Substitutions in a nanobody against HPr

The target is the phosphocarrier protein HPr from Clostridia.

Target sequence: MVSKVVKVVNAEGLHMRPAGIVAKAAKDHPECEIMMKANGKDIKAKAVMQIMAAGIKKDTEVEIIVTGENEQAVLDEFVKMFEDGFGE

Starting nanobody, numbered sequentially along the chain: EVKLVESGGGLVQPGGSLRLSCAASGFVSRIQITAWYRQTPGKQRDLVADILSNGITDYGDSVKGRFTISRDNTKNTVYLQMNSLKPEDTAVYYCTAVTRVGPHPGDVEQSWGQGTQVTVSS

Backbone model:
């Protein structure tokens, strides 16, 4: 299990487009459990519904938690996506 | 505010089919995503299927290939077609939606329906 806290840089938060990118990326790693903690909620990164329901805004701190095979590399991938703002 | 009303649950034999409906009313144009969850006694609600406002769908692993989520925008209704039903599909099925309630995209509210019982047994 590895984790890191990131800050959302997207002006519109984790709206439908970046939420979909997170969920798709998480599904590309079936060997890992990928969880997020934000706004006092536990979120399965594979579940776009949970991401959208969390109301994640710009500057929200998100703890990304990865457990599984290659967990550090997978965590680094997600951290980079958040830091890059999902191409926005 | 969005209100959700489920219907279509019932008793069915293994291998049978049911179609659940989730009728939405209120500010339906602001719905971002609608989903079906199910719950068995003593367990947490599990995702069955979801559909985004842009039409992209997703399914829980145990129902993929057997269940189909769809939306009729003229009726503001989301459907769950359940085929090849198994006893383990027995649960209360809940419709839920995330709706944008303010000017900021992160200003959202999640609404739940009352649930509809699906029972699969001989």
């Amino acid at each position: 299990m590895v984790s890191k806290v990131v800050k959302v840089v997207n002006a519109e938060g984790l709206h439908m487009r970046p939420a979909g990118i997170v969920a798709k990326a998480a599904k590309d790693h079936p060997e890992c459990e990928i969880m997020m903690k934000a706004n006092g909620k536990d979120i399965k990164a594979k579940a776009v519904m949970q991401i959208m329901a969390a109301g994640i805004k710009k500057d929200t701190e998100v703890e990304i938690i990865v457990t599984g095979e290659n967990e550090q590399a997978v965590l680094d991938e997600f951290v980079k996506m958040f830091e890059d703002g999902f191409g926005e | 505010e969005v209100k959700l009303v489920e219907s279509g649950g019932g008793l069915v034999q293994p291998g049978g089919s049911l179609r659940l409906s989730c009728a939405a009313s209120g500010f339906v144009s602001r719905i971002q995503i609608t989903a079906w969850y199910r719950q068995t006694p003593g367990k947490q609600r599990d995702l069955v299927a979801d559909i985004l406002s842009n039409g992209i769908t997703d399914y829980g692993d145990s129902v993929k290939g057997r269940f189909t989520i769809s939306r009729d925008n003229t009726k503001n209704t989301v459907y769950l077609q359940m085929n090849s039903l198994k006893p383990e599909d027995t649960a209360v099925y809940y419709c839920t939606a995330v709706t944008r309630v303010g000017p900021h995209p992160g200003d959202v509210e999640q609404s739940w329906g009352q649930g509809t019982q699906v029972t699969v047994s001989s």

The structures and binding effects described here are a model's predictions, and none has been measured.

In the starting design, our first baseline, Asp50 of CDR2 only grazes the target's Val48 and Met49. How would D50V change the interaction? It is predicted to weaken it greatly. The model can no longer place the binder reliably, so there are no new contacts to inspect. A branched, nonpolar side chain may fit poorly where a polar one sat.

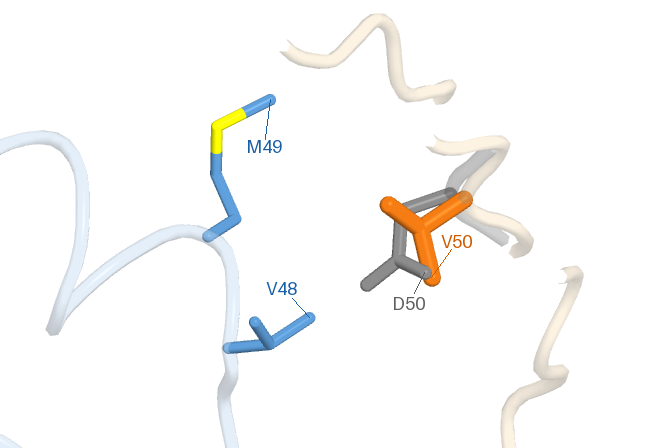
D50V beside target Val48 and Met49, with the old side chain in gray, the new one in orange and target residues in blue. These views use one predicted model apiece and draw its polar contacts as dashes; the description keeps to bonds found in a majority of the models.

Ile33 in CDR1 rests against the target's Val48, Met49 and Met52. Is I33F likely to harm binding? Yes, severely, according to the prediction. No convincing bound arrangement emerges, perhaps because an aromatic ring is too bulky for the space against this helix.

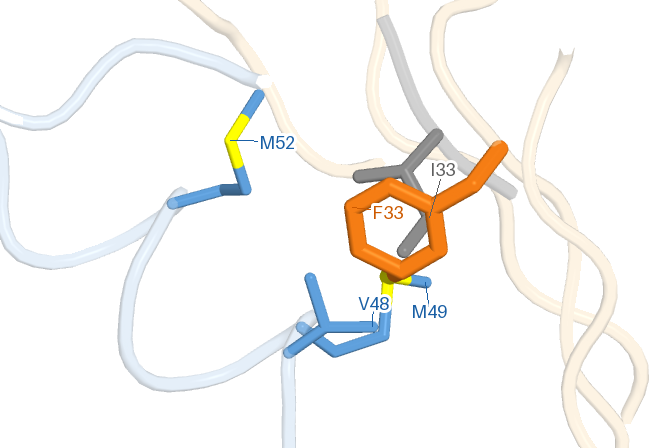
I33F with target Val48, Met49 and Met52.

Gln110 in CDR3 lies against target Met49. Does Q110Y leave binding better or worse than the baseline? Far worse, the model predicts. The binder's placement becomes uncertain, which suggests that a rigid ring cannot settle where the flexible glutamine does.

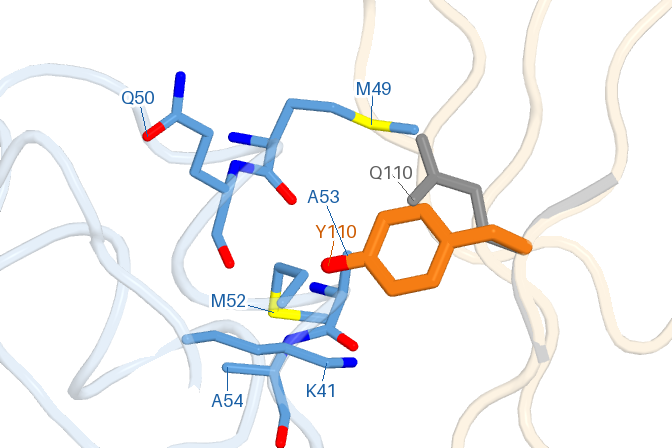
Q110Y laid onto the baseline's pose, near target Met49, Gln50, Met52 and Ala53.

Gly106 in CDR3 makes only glancing contact with the target's Glu12, Gly55 and Lys57. What does G106S do to the strength of the complex? It is predicted to strengthen it greatly, and this variant becomes the baseline. Ser106 hydrogen-bonds to the backbone of Glu12, and the binder's His104 gains a hydrogen bond to the same residue. The small polar side chain probably anchors CDR3 to this target loop, while replacing glycine may also steady the backbone.

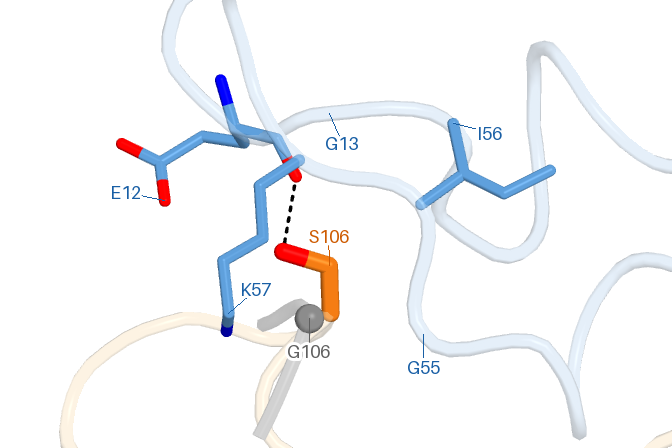
G106S with target Glu12, Gly13, Gly55, Ile56 and Lys57.

Gln32 in CDR1 leans on target Met52. Does Q32V weaken or strengthen the binder's grip? It weakens the predicted grip. Val32 still meets Met52, but the binder's Ile33 loses its contact with that methionine. Although valine is a reasonable partner for methionine, its short, branched shape may shift how the loop sits.

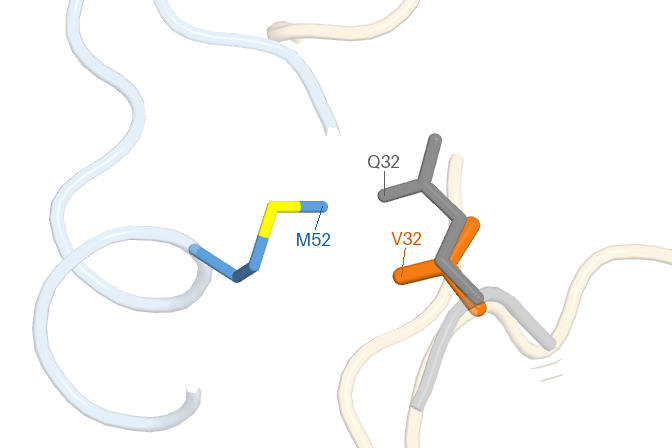
Q32V beside target Met52.

Ser53 in CDR2 just brushes target Met16. How would S53F change the interaction? It is expected to weaken it. Phe53 does make fuller contact with Met16, as aromatic rings often do with methionine, so the contacts do not explain the decline.

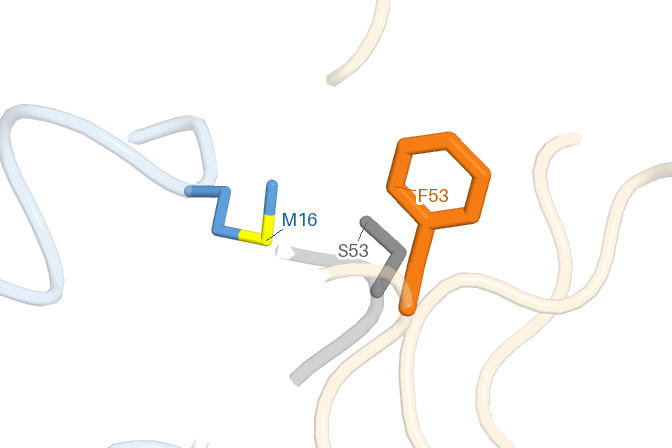
S53F beside target Met16.

The next binder residue, Asn54, already sits against target Met16. Is N54F likely to be harmful? Yes, the model expects weaker binding. Phe54 keeps the Met16 contact but finds no new partner. Much of the ring may be left in water, where asparagine is more comfortable.

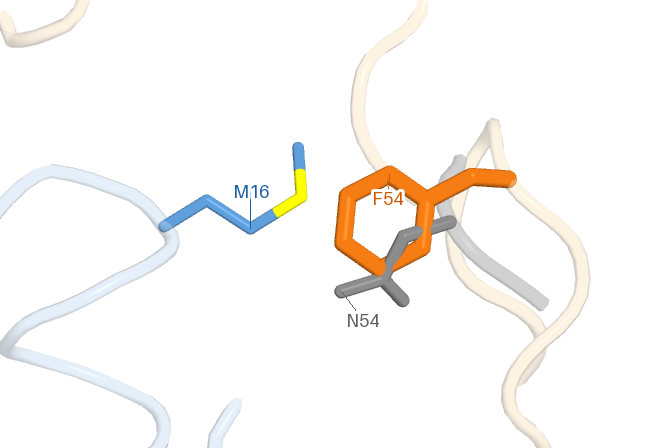
N54F beside target Met16.

Thr96, at the base of CDR3, touches target Met49. Is binding better or worse with T96R? Worse, by prediction. Arg96 still touches Met49, and the binder's Gln110 gains contact with target Ala53. The cost of fitting a long, charged side chain beside a nonpolar methionine plausibly outweighs that addition.

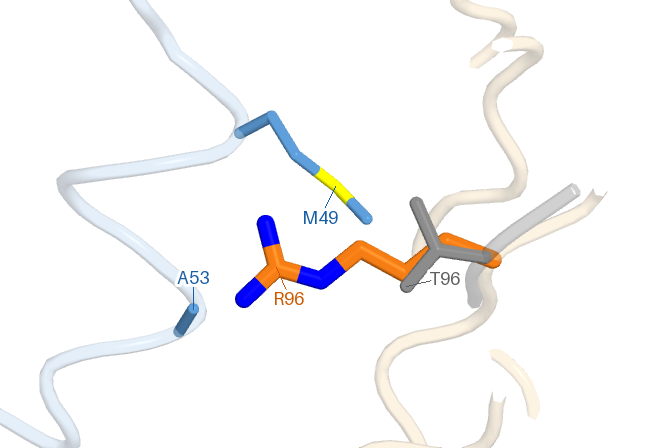
T96R with target Met49 and Ala53.

Pro105 in CDR3 rests against the target's Glu12 and His15. What does P105Q do to the strength of the complex? It strengthens the modelled complex, and the baseline becomes G106S+P105Q. Gln105 keeps both contacts and hydrogen-bonds to Glu12 through its backbone, while binder Ser106 gains a backbone-to-backbone hydrogen bond with Glu12. Proline lacks an amide hydrogen and restricts the chain, so removing it probably lets the two loops pair more fully.

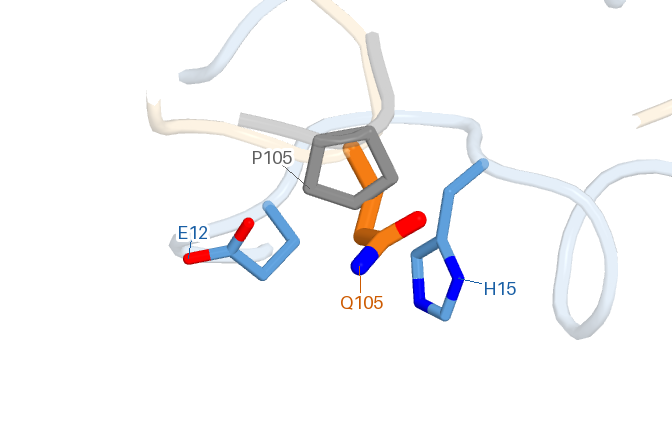
P105Q with target Glu12 and His15.

Ala35 in CDR1 sits against target Met49. Would A35L loosen or tighten the binder's hold? It is predicted to loosen it sharply. The model finds no dependable way to seat the binder. Alanine probably leaves room for Met49 that leucine would occupy.

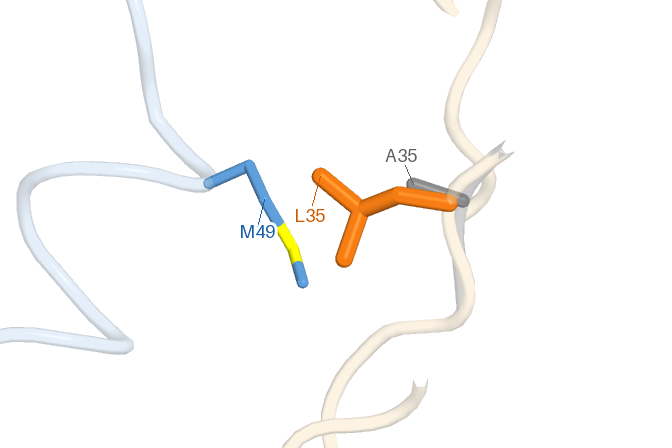
A35L laid onto the baseline's pose, beside target Met49.

The binder's Gln105 touches target Glu12 and His15, with a hydrogen bond from its backbone to Glu12. How would Q105L change the interaction? Predicted binding stays about the same, and the baseline keeps glutamine. Leu105 preserves all these contacts. This supports the idea that the gain at this position comes from freeing the backbone of proline, with little owed to glutamine's side-chain amide.

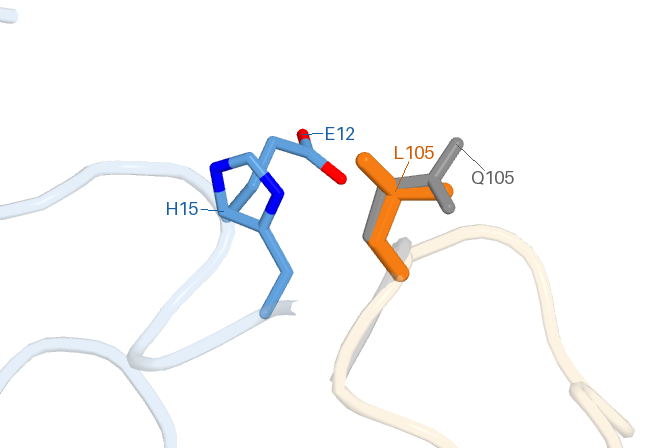
Q105L with target Glu12 and His15.

In the current baseline, Ile33 of CDR1 contacts the target's Met49 and Met52. Is I33L likely to harm binding? Yes, it is predicted to. Leu33 touches target Val48 and Met49 but gives up Met52. Since leucine and isoleucine are isomers, shape appears to matter here, as the phenylalanine variant also suggests.

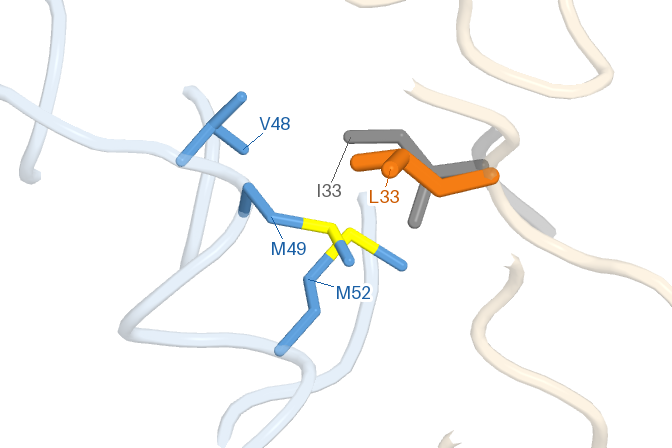
I33L with target Val48, Met49 and Met52.

Asp50 in CDR2 still lies just within reach of target Val48 and Met49. Does D50N leave binding better or worse? Neither, as computed binding is about equal, and aspartate stays. Asn50 makes the same faint contacts. Taken with D50V, this suggests that the charge is dispensable, while polarity or an aspartate-like shape matters.

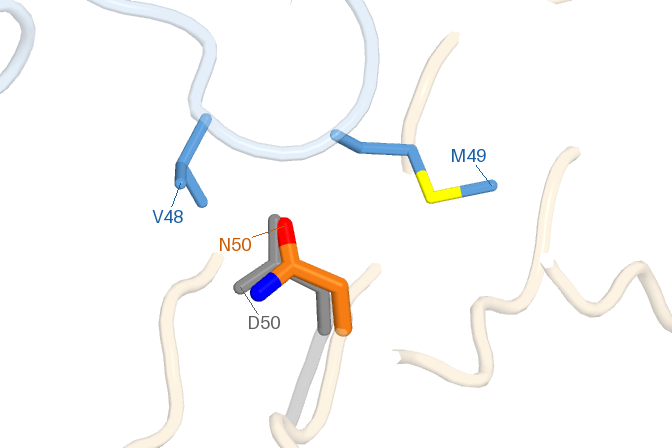
D50N with target Val48 and Met49.

Val108 in CDR3 skims the target's Met52, Ala53 and Gly55. What does V108Q do to the strength of the complex? It weakens the predicted complex greatly. Gln108 makes closer contact with Met52, but the hydrogen bond between binder His104 and target Glu12 disappears. The compact valine may help hold CDR3 in shape despite touching the target so lightly.

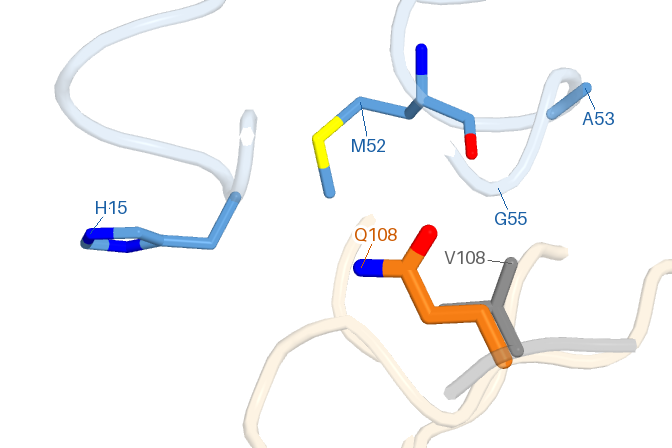
V108Q with target His15, Met52, Ala53 and Gly55.

The binder's Thr96 shares target Met49 with neighbours that include Ala35 and Val98. Does T96Y weaken or strengthen the grip? The modelled grip is far weaker. Tyr96 only grazes target Met49 and Ala53, and Met49 loses contact with Ala35 and Val98 while meeting the binder's framework residue Leu47. The ring seems to displace the methionine from its seat. Together with T96R, this argues for a small residue here.

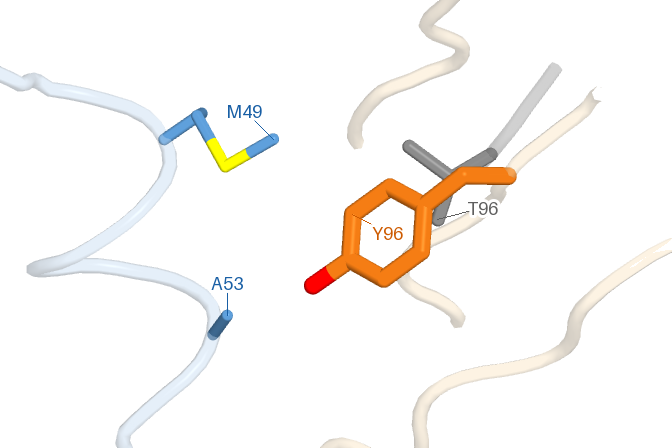
T96Y with target Met49 and Ala53.

Gln110 in CDR3 remains in contact with target Met49. How would Q110L change the interaction? It is expected to weaken it. Leu110 hardly reaches target Met49 and Ala53. With tyrosine also disfavored, glutamine's slender reach and polar tip seem to suit this site better than added hydrophobic bulk.

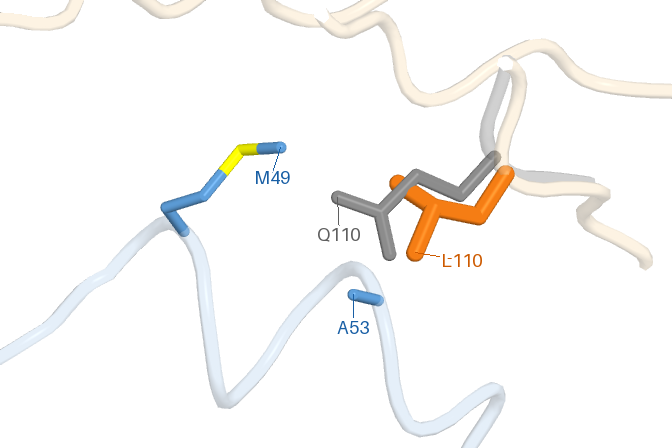
Q110L with target Met49 and Ala53.

Leu52 in CDR2 lies against target Met16. Is L52V likely to be harmful? No, it is predicted to be neutral, and the baseline keeps leucine. Val52 maintains the Met16 contact, so a smaller aliphatic side chain appears sufficient.

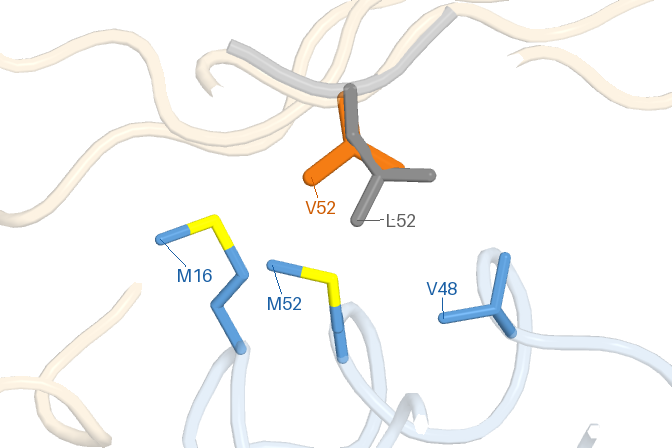
L52V with target Met16, Val48 and Met52.

The best design of the series is G106S+P105Q, which has a confidently modelled interface and is predicted to bind far better than the starting nanobody.

Final sequence: EVKLVESGGGLVQPGGSLRLSCAASGFVSRIQITAWYRQTPGKQRDLVADILSNGITDYGDSVKGRFTISRDNTKNTVYLQMNSLKPEDTAVYYCTAVTRVGPHQSDVEQSWGQGTQVTVSS

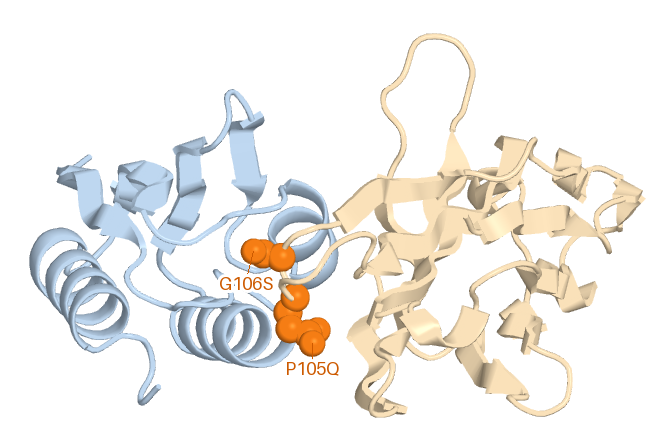
The whole final complex, with the target in pale blue, the binder in pale orange and the side chains of G106S+P105Q as orange spheres.

Against this target, the predictions favor a close-fitting seat for the helix bearing Met49, Met52 and Ala53. The binder's Ile33, Ala35, Tyr37, Thr96, Val98 and Gln110 surround Met49, while Gln32 and Ile33 cover Met52. Among the residues tried, the preference is for small side chains at binder positions 35 and 96, isoleucine at 33, glutamine at 32 and 110, and aspartate or asparagine at 50. Target Met16 is met by binder Asn54 and by either leucine or valine at 52.

The predictions also favor hydrogen bonds from CDR3 to target Glu12, supported by His104, a backbone free of proline at 105, serine at 106 and, probably indirectly, Val108. Binder Asp58 and Asp107 form salt bridges with target Lys27 and Lys57 respectively, though no variant tests them. The substitutions to avoid are those that crowd Met49, put phenylalanine beside Met16, or gain a contact at the expense of the hydrogen bonds to Glu12.